Minibinder variants against a Paenibacillaceae DUF5678 domain-containing protein

Target, a DUF5678 domain-containing protein from Paenibacillaceae: MSDLRWNEVQERFPNEWVVFEATKAYSKEGQRYIEEMTVIDVFEDSSKALKRYSELHQQAPHREYCFFHTSRPEVVARERYMGIRGPR

Starting minibinder: QNITPNEFIDLMDETRKNWVETTDPEIKKQTLLEGAKVVRIKLRQVGKTPPSRKLATAYRRFLAGPGDTDIQYQFMSAVADLQNELILAQ

Predicted starting complex, target first:
Amino acid sequence: MSDLRWNEVQERFPNEWVVFEATKAYSKEGQRYIEEMTVIDVFEDSSKALKRYSELHQQAPHREYCFFHTSRPEVVARERYMGIRGPR
Amino acid sequence: QNITPNEFIDLMDETRKNWVETTDPEIKKQTLLEGAKVVRIKLRQVGKTPPSRKLATAYRRFLAGPGDTDIQYQFMSAVADLQNELILAQ
């Protein structure tokens, strides 16, 4: 599956938990904005999505894996204080 | 004290990220114990819906066994479900 924008993910997988890798993202004012992503797995159940996300992170902690429900209007995450490097 | 729906969503997104990023079991536990303080406040504010009841149960279990990996997952899954309910209510 090619890179998608969030609205395209929402259109394809309504009312689902989506596990994805951010492929185009930036940071602004302590927030991480994800513009494009590759969908890895989709679940109805949040616990299955959370486990899948955790497995991916453990295997490749340098890759930017995320997990969100498609009810979210935007995929934005707050960056951790003291670890923030500024915009990327 | 009161936590708005958006504040709860943001704080618990940060908690989840911090919890997943570390492999140190003690840091994982402490991260979730801090997040549990936020959950306690929010649970006092919300009505009794399936996600809020699920989280209330998972919260009590988490406080009784905060180092247990399965209990941690159940807690954070219930958090995710309440976050989703709050998003849909907006």

All structures and changes in binding described here were predicted by computation, not measured.

Mutant 1. With Arg16 to His in helix 1, the binder was predicted to engage the target less strongly than the starting design, which remained the current lead. Arg16 had rested against target Leu50 and Phe67, close to the like charge of target Arg72. Histidine kept the hydrophobic partners, added target Tyr53 and avoided the charge pairing, so the contacts did not readily explain the loss.

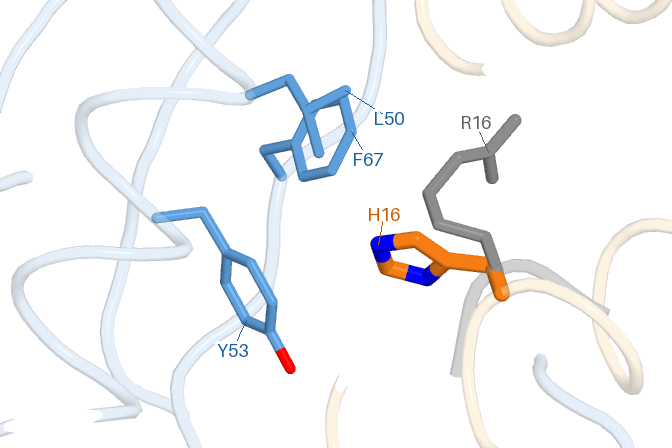
Binder Arg16 to His, with the old side chain in gray, the new one in orange, and target Leu50, Tyr53 and Phe67 in blue. These views use one predicted model apiece and draw its polar contacts as dashes; the text counts only contacts that most of the models share.

Mutant 2. With Ile9 to Thr in place in helix 1, the binder was expected to bind far better, and this mutant became the current lead. Both side chains only grazed target Arg72, while binder Ser77 lost its side-chain hydrogen bonds to target Ser46 and the Ser47 backbone. A smaller, polar residue may have been better suited to the edge of a charged patch, but no new contact accounted for the gain.

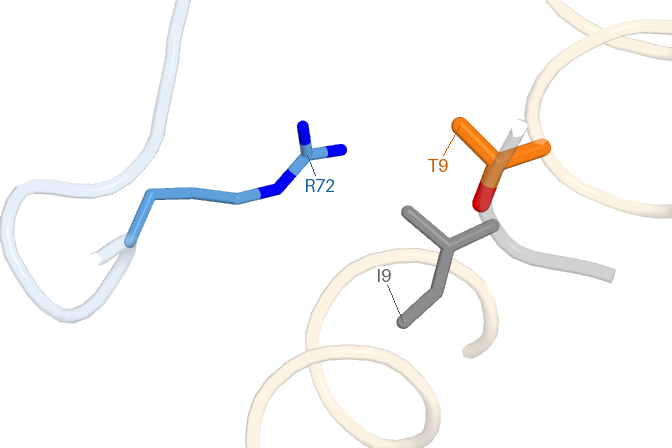
Binder Ile9 to Thr, with target Arg72.

Mutant 3. In terms of predicted binding, Asp10 to Glu in helix 1 left the binder about on par with the current lead, and Asp10 was kept. Either acid lay against target Arg78 and formed a salt bridge with it. The long, flexible arginine could presumably accommodate the extra methylene.

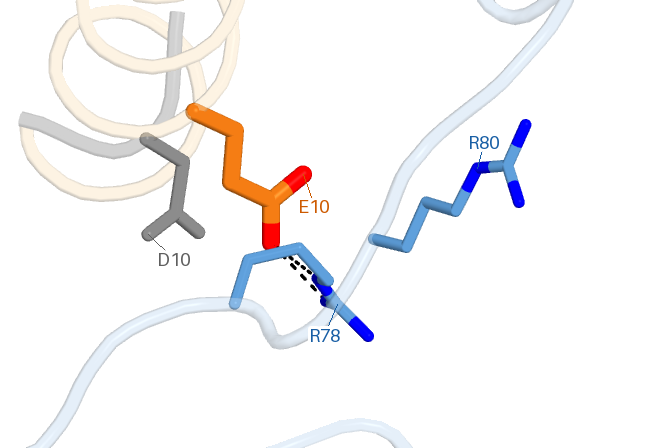
Binder Asp10 to Glu, with target Arg78 and Arg80.

Mutant 4. Following Lys54 to Leu in helix 3, modelled binding was reduced, and the lysine stayed. Lys54 had just reached target Ser46, whereas leucine made no lasting contact. Elsewhere, binder Asp13 and Lys17 settled against target Tyr81, and binder Glu21 came away from target His57. A shorter, hydrophobic side chain was probably a poor match for the polar surface around target Ser46.

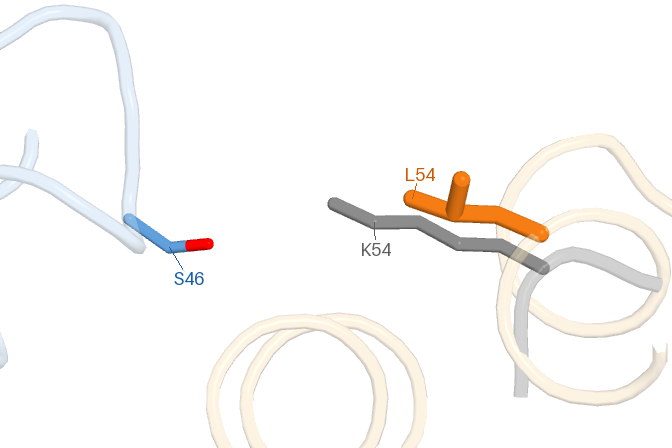
Binder Lys54 to Leu, with target Ser46.

Mutant 5. For Ser77 to Tyr in helix 4, computed affinity fell far below that of the current lead, and the substitution was dropped. Ser77 had sat against target Ser47, with a backbone hydrogen bond to target Ser46. The mutant could not be placed reliably on the target, leaving its contacts unknown. Such a close backbone approach likely left no room for an aromatic ring.

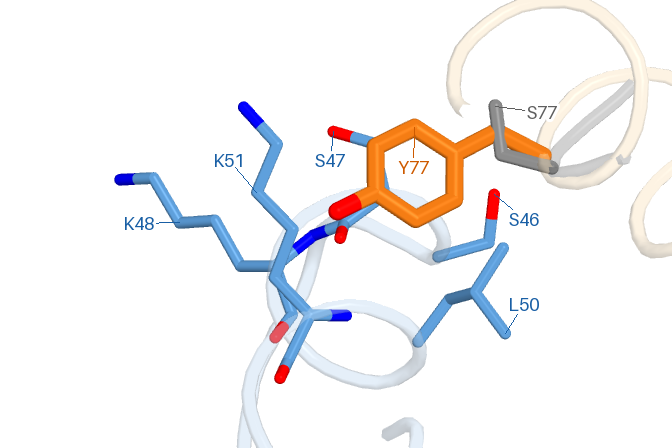
Binder Ser77 to Tyr, laid onto the earlier design's pose, with target Ser46, Ser47, Lys48, Leu50 and Lys51.

Mutant 6. For Ser77 to Asn, the prediction was, in short, far worse, and the current lead stood. The close fit of serine against target Ser46 and Ser47 again gave way to an uncertain binding arrangement. Asparagine is polar and much smaller than tyrosine, which suggested that even modest added bulk was too much here.

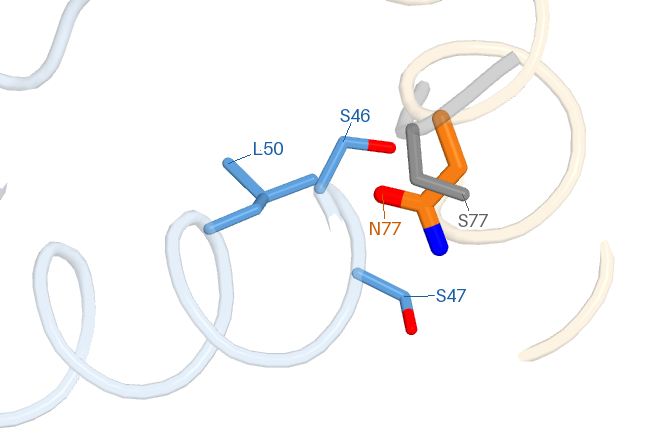
Binder Ser77 to Asn, with target Ser46, Ser47 and Leu50.

Mutant 7. The Ala80 to Gly mutant was predicted to engage the target far less strongly than the current lead and was set aside. The alanine methyl, on helix 4, had nestled against target Trp17 and Phe67, and without it no dependable model of the complex emerged. Glycine may have both left a gap at this aromatic patch and loosened the helix.

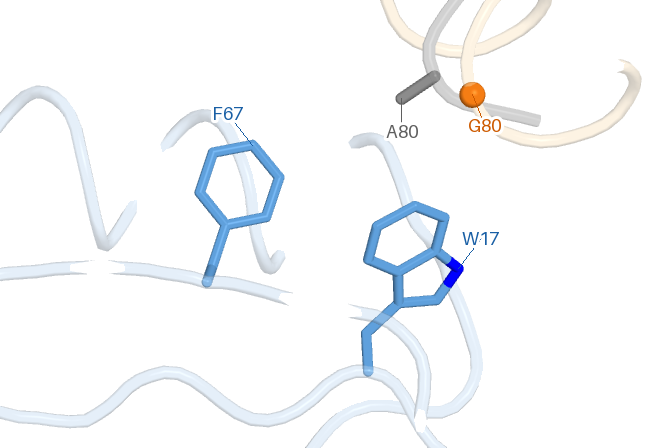
Binder Ala80 to Gly, with target Trp17 and Phe67.

Mutant 8. With Asp81 to Tyr in helix 4, the binder was expected to bind far worse, so Asp81 was retained. The aspartate had hydrogen-bonded to target Ser46, while the mutant's position on the target was too uncertain to assign contacts. A large ring probably could not stand in for a compact hydrogen-bond acceptor.

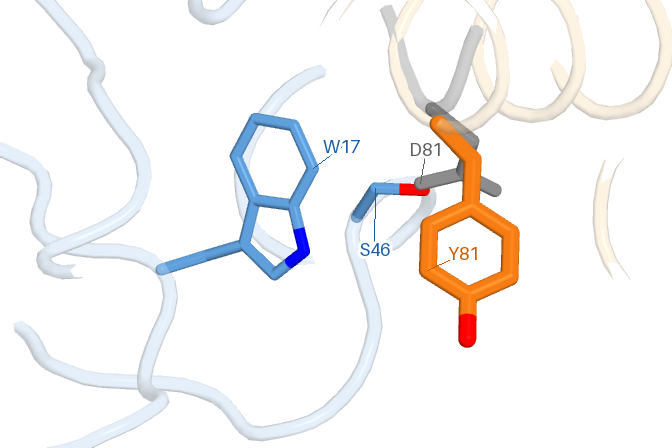
Binder Asp81 to Tyr, with target Trp17 and Ser46.

Mutant 9. Gln83 to Tyr in helix 4 made the binder far inferior to the current lead in predicted binding, and was not kept. Glutamine had only brushed target Arg72, whereas tyrosine pressed against it. Binder Arg16 gained packing and a hydrogen bond with target Tyr53, but binder Val20 lost contact with that residue, and binder Tyr73 lost its hydrogen bond to target Ser54. The ring may have gained its local contact by shifting the wider interface into a poorer fit.

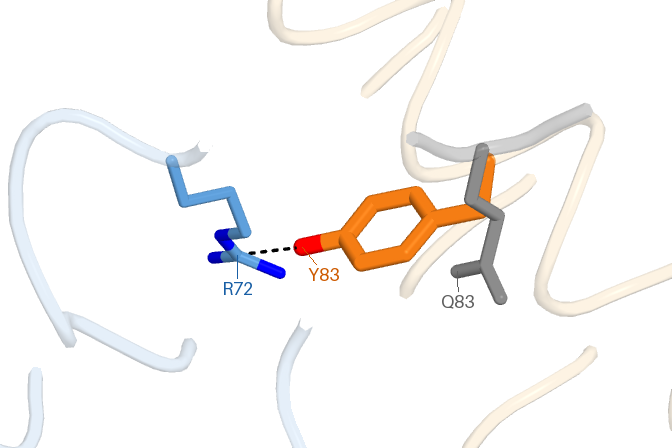
Binder Gln83 to Tyr, with target Arg72.

Mutant 10. Following Leu11 to Gln in helix 1, modelled binding was essentially unaltered, and Leu11 stayed. Leucine had marginal contact with target Arg80, and glutamine had no consistent partner. Binder Asp13 and Lys17 gained contact with target Tyr81, while binder Arg16 and Glu21 lost their packing against target Leu50 and His57, respectively. These shifts either offset each other or mattered little.

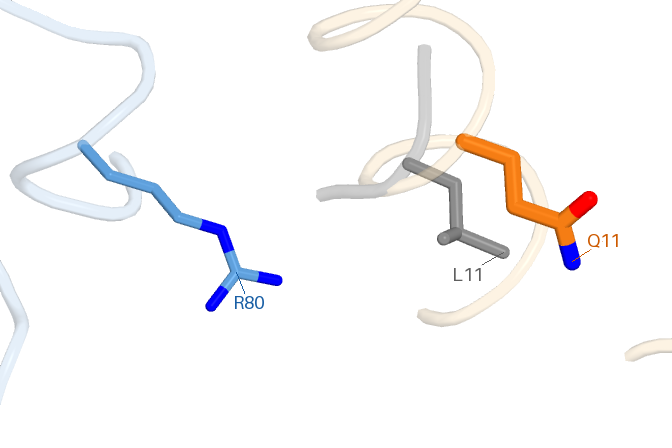
Binder Leu11 to Gln, with target Arg80.

Mutant 11. For Asp81 to Phe in helix 4, predicted affinity fell steeply, and the current lead was unchanged. The hydrogen bond to target Ser46 disappeared, and the ring only skimmed target Trp17. Binder Ile87 parted from target Arg72, although binder Asp10, Asp13 and Lys17 gained packing against target Tyr81. Together with the tyrosine mutant, this suggested that binder position 81 needed a small polar group more than an aromatic surface.

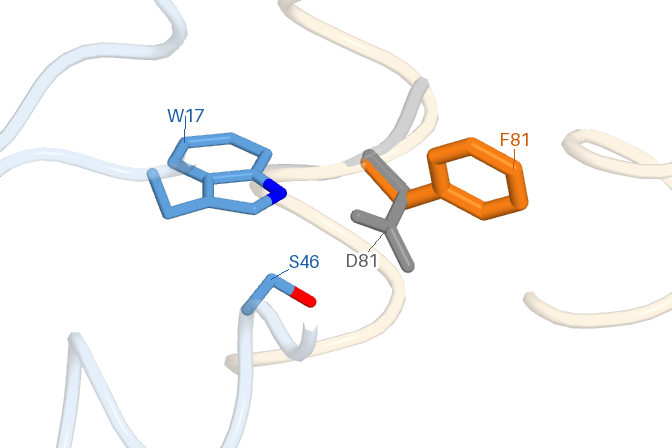
Binder Asp81 to Phe, with target Trp17 and Ser46.

Mutant 12. The computed verdict on Asp10 to Gln in helix 1 was much worse binding, and the substitution was discarded. Glutamine still lay against target Arg78 but, being neutral, lost the salt bridge. Since the similarly sized glutamate had been tolerated, the negative charge appeared to be what counted.

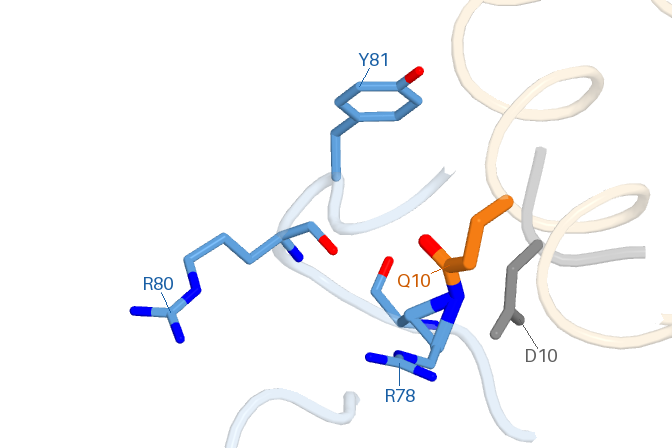
Binder Asp10 to Gln, with target Arg78, Arg80 and Tyr81.

Mutant 13. Carrying Lys17 to His in helix 1, the binder was predicted to engage the target more strongly than the current lead, and it took over that role with Thr9 retained. Lysine had lacked a stable partner, whereas histidine leaned on target Tyr81. Binder Asp13 also met that tyrosine, and binder Glu21 gained a hydrogen bond to target His57. The compact imidazole may have offered the aromatic ring a better surface than a flexible, charged chain did.

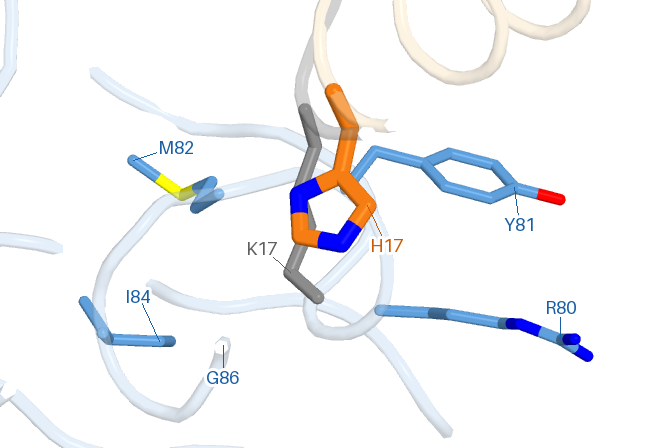
Binder Lys17 to His, with target Arg80, Tyr81, Met82, Ile84 and Gly86.

Mutant 14. With Glu14 to Val in place in helix 1, the binder was expected to bind about as well as the current lead, which kept Glu14. The glutamate had rested on target Tyr81. Valine made no persistent contact, and binder Asp13 also left that tyrosine, so these particular contacts seemed dispensable.

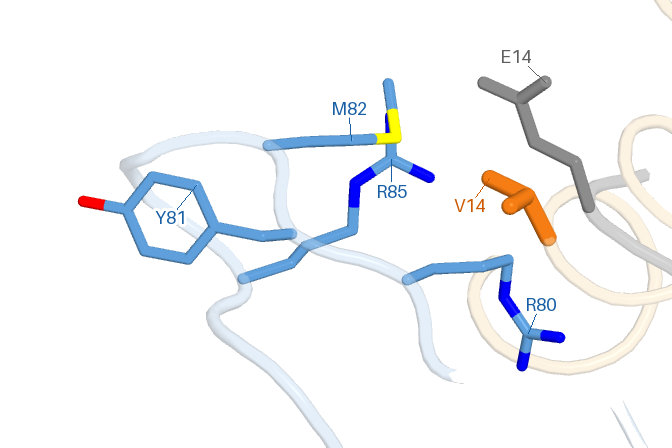
Binder Glu14 to Val, with target Arg80, Tyr81, Met82 and Arg85.

Mutant 15. In modelled binding, Asp70 to Asn in helix 4 put the binder roughly level with the current lead, and was not adopted. Both residues made only glancing contact with target Lys51. Unlike binder Asp10, this acid had formed no salt bridge, which probably explained why its charge could be spared.

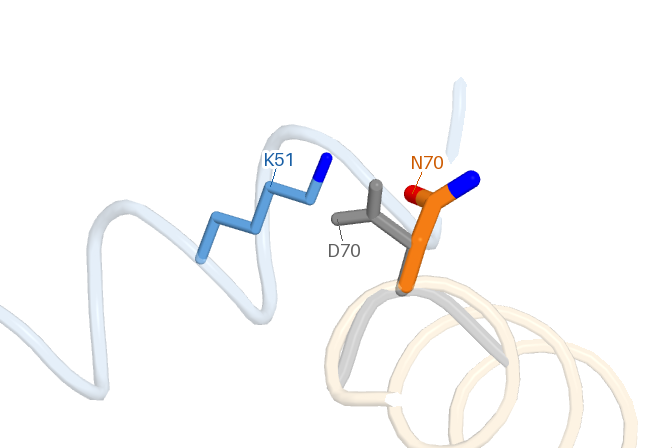
Binder Asp70 to Asn, with target Lys51.

Mutant 16. Following Ser77 to Gly in helix 4, predicted binding was enhanced, and Gly77 joined Thr9 and His17 in the current lead. Glycine gave up the serine's packing against target Ser46 and Ser47 but kept the backbone hydrogen bond to Ser46. Binder Lys54 gained a salt bridge with target Asp45 and a hydrogen bond to target Ser46. Binder Tyr73 gained a backbone hydrogen bond to target Ser47, while binder Asn84 lost its hydrogen bond to target Arg72. Removing the side chain plausibly let the binder sit closer, consistent with the poor results for larger residues here.

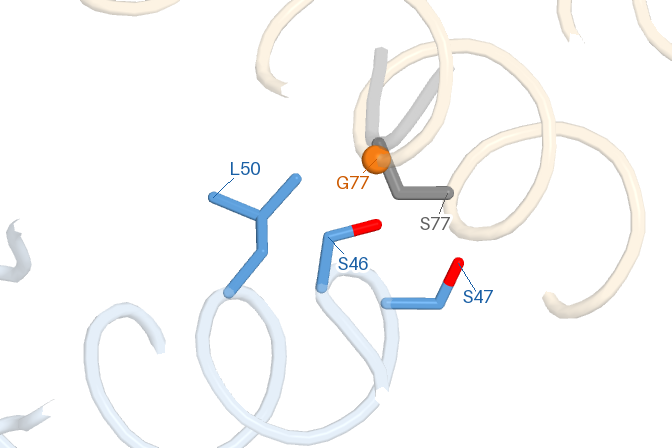
Binder Ser77 to Gly, with target Ser46, Ser47 and Leu50.

Mutant 17. For Glu34 to Arg in helix 2, computed affinity stayed about level, and the current lead stood. Neither side chain had any sustained contact with the target, so the charge reversal was probably too remote to matter.

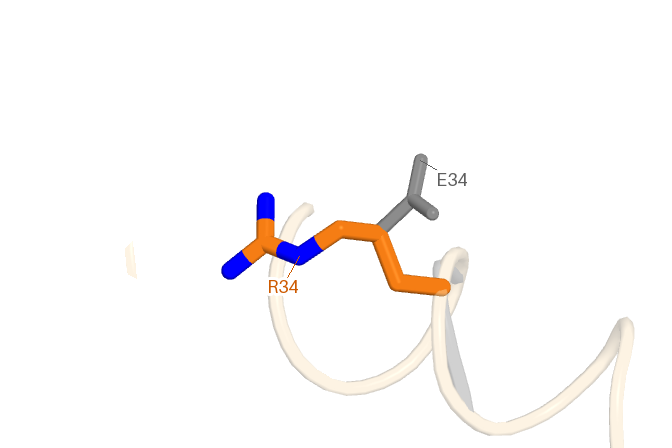
Binder Glu34 to Arg, with no target residue close enough to be drawn.

Mutant 18. The predicted effect of Tyr73 to Phe in helix 4 was, in a word, neutral, and Tyr73 was kept. Both rings lay across target Leu50, Lys51 and Ser54, although the mutant lacked the backbone hydrogen bond to target Ser47. Ring packing appeared to matter more than either that bond or the hydroxyl group.

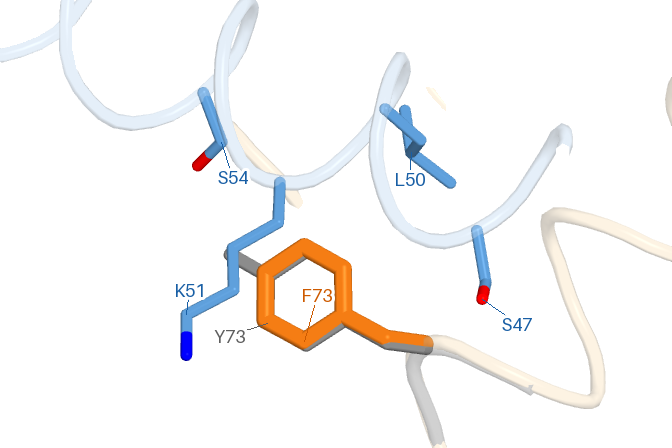
Binder Tyr73 to Phe, with target Ser47, Leu50, Lys51 and Ser54.

Mutant 19. The Leu11 to Glu mutant was predicted to engage the target about as strongly as the current lead, and was not carried forward. Neither residue at this helix 1 position held a contact with the target. As with glutamine earlier, the result suggested a position that contributed little to binding.

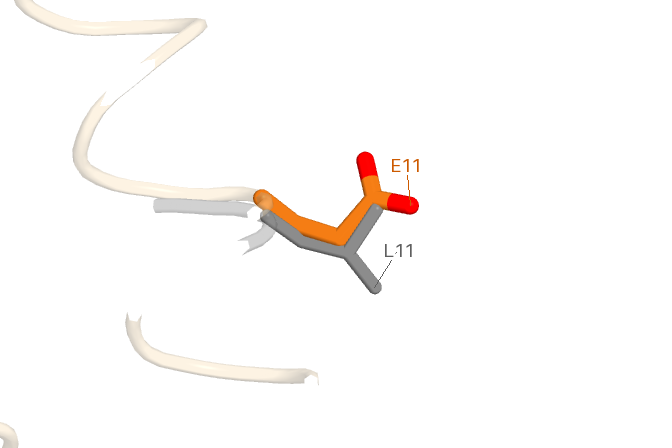
Binder Leu11 to Glu, with no target residue near enough to be shown.

The best design overall was mutant 16, which combined Ile9 to Thr, Lys17 to His and Ser77 to Gly. It was predicted to bind far better than the starting design, and its interface was modelled with confidence.

Final sequence: QNITPNEFTDLMDETRHNWVETTDPEIKKQTLLEGAKVVRIKLRQVGKTPPSRKLATAYRRFLAGPGDTDIQYQFMGAVADLQNELILAQ

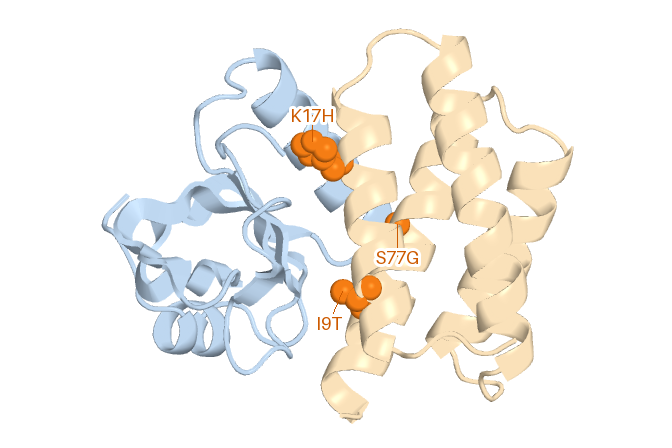
The whole final complex, with the target in pale blue, the binder in pale orange and the side chains that differ from the start as orange spheres.

The predictions favored an interface carried by binder helices 1 and 4, supported from helix 3 by Lys54, which reached target Asp45 and Ser46. On helix 4, they favored glycine at position 77 for a close approach to target Ser46, alanine at 80 against target Trp17, and aspartate at 81 to hydrogen-bond with both. Tyrosine or phenylalanine served at 73, over target Leu50, Lys51 and Ser54. Binder Asn84, Ile87 and Leu88 extended this face toward target His69, Ser71 and Arg72, but were never varied.

On helix 1, the predictions favored an acid at position 10 for target Arg78, arginine over histidine at 16 beside target Leu50 and Phe67, and threonine over isoleucine at 9. Histidine was preferred to lysine at 17, although its packing against target Tyr81 was not among the steady contacts of the final model. Binder Trp19, Val20 and Glu21, also unvaried, covered the target helix bearing Leu50, Tyr53 and His57.

Binder positions 11, 14, 34 and 70 tolerated the substitutions tried. The changes to avoid, according to the predictions, were neutralizing position 10, replacing Lys54 with leucine, enlarging position 77, removing the methyl at 80, and placing an aromatic ring at 81 or a tyrosine at 83.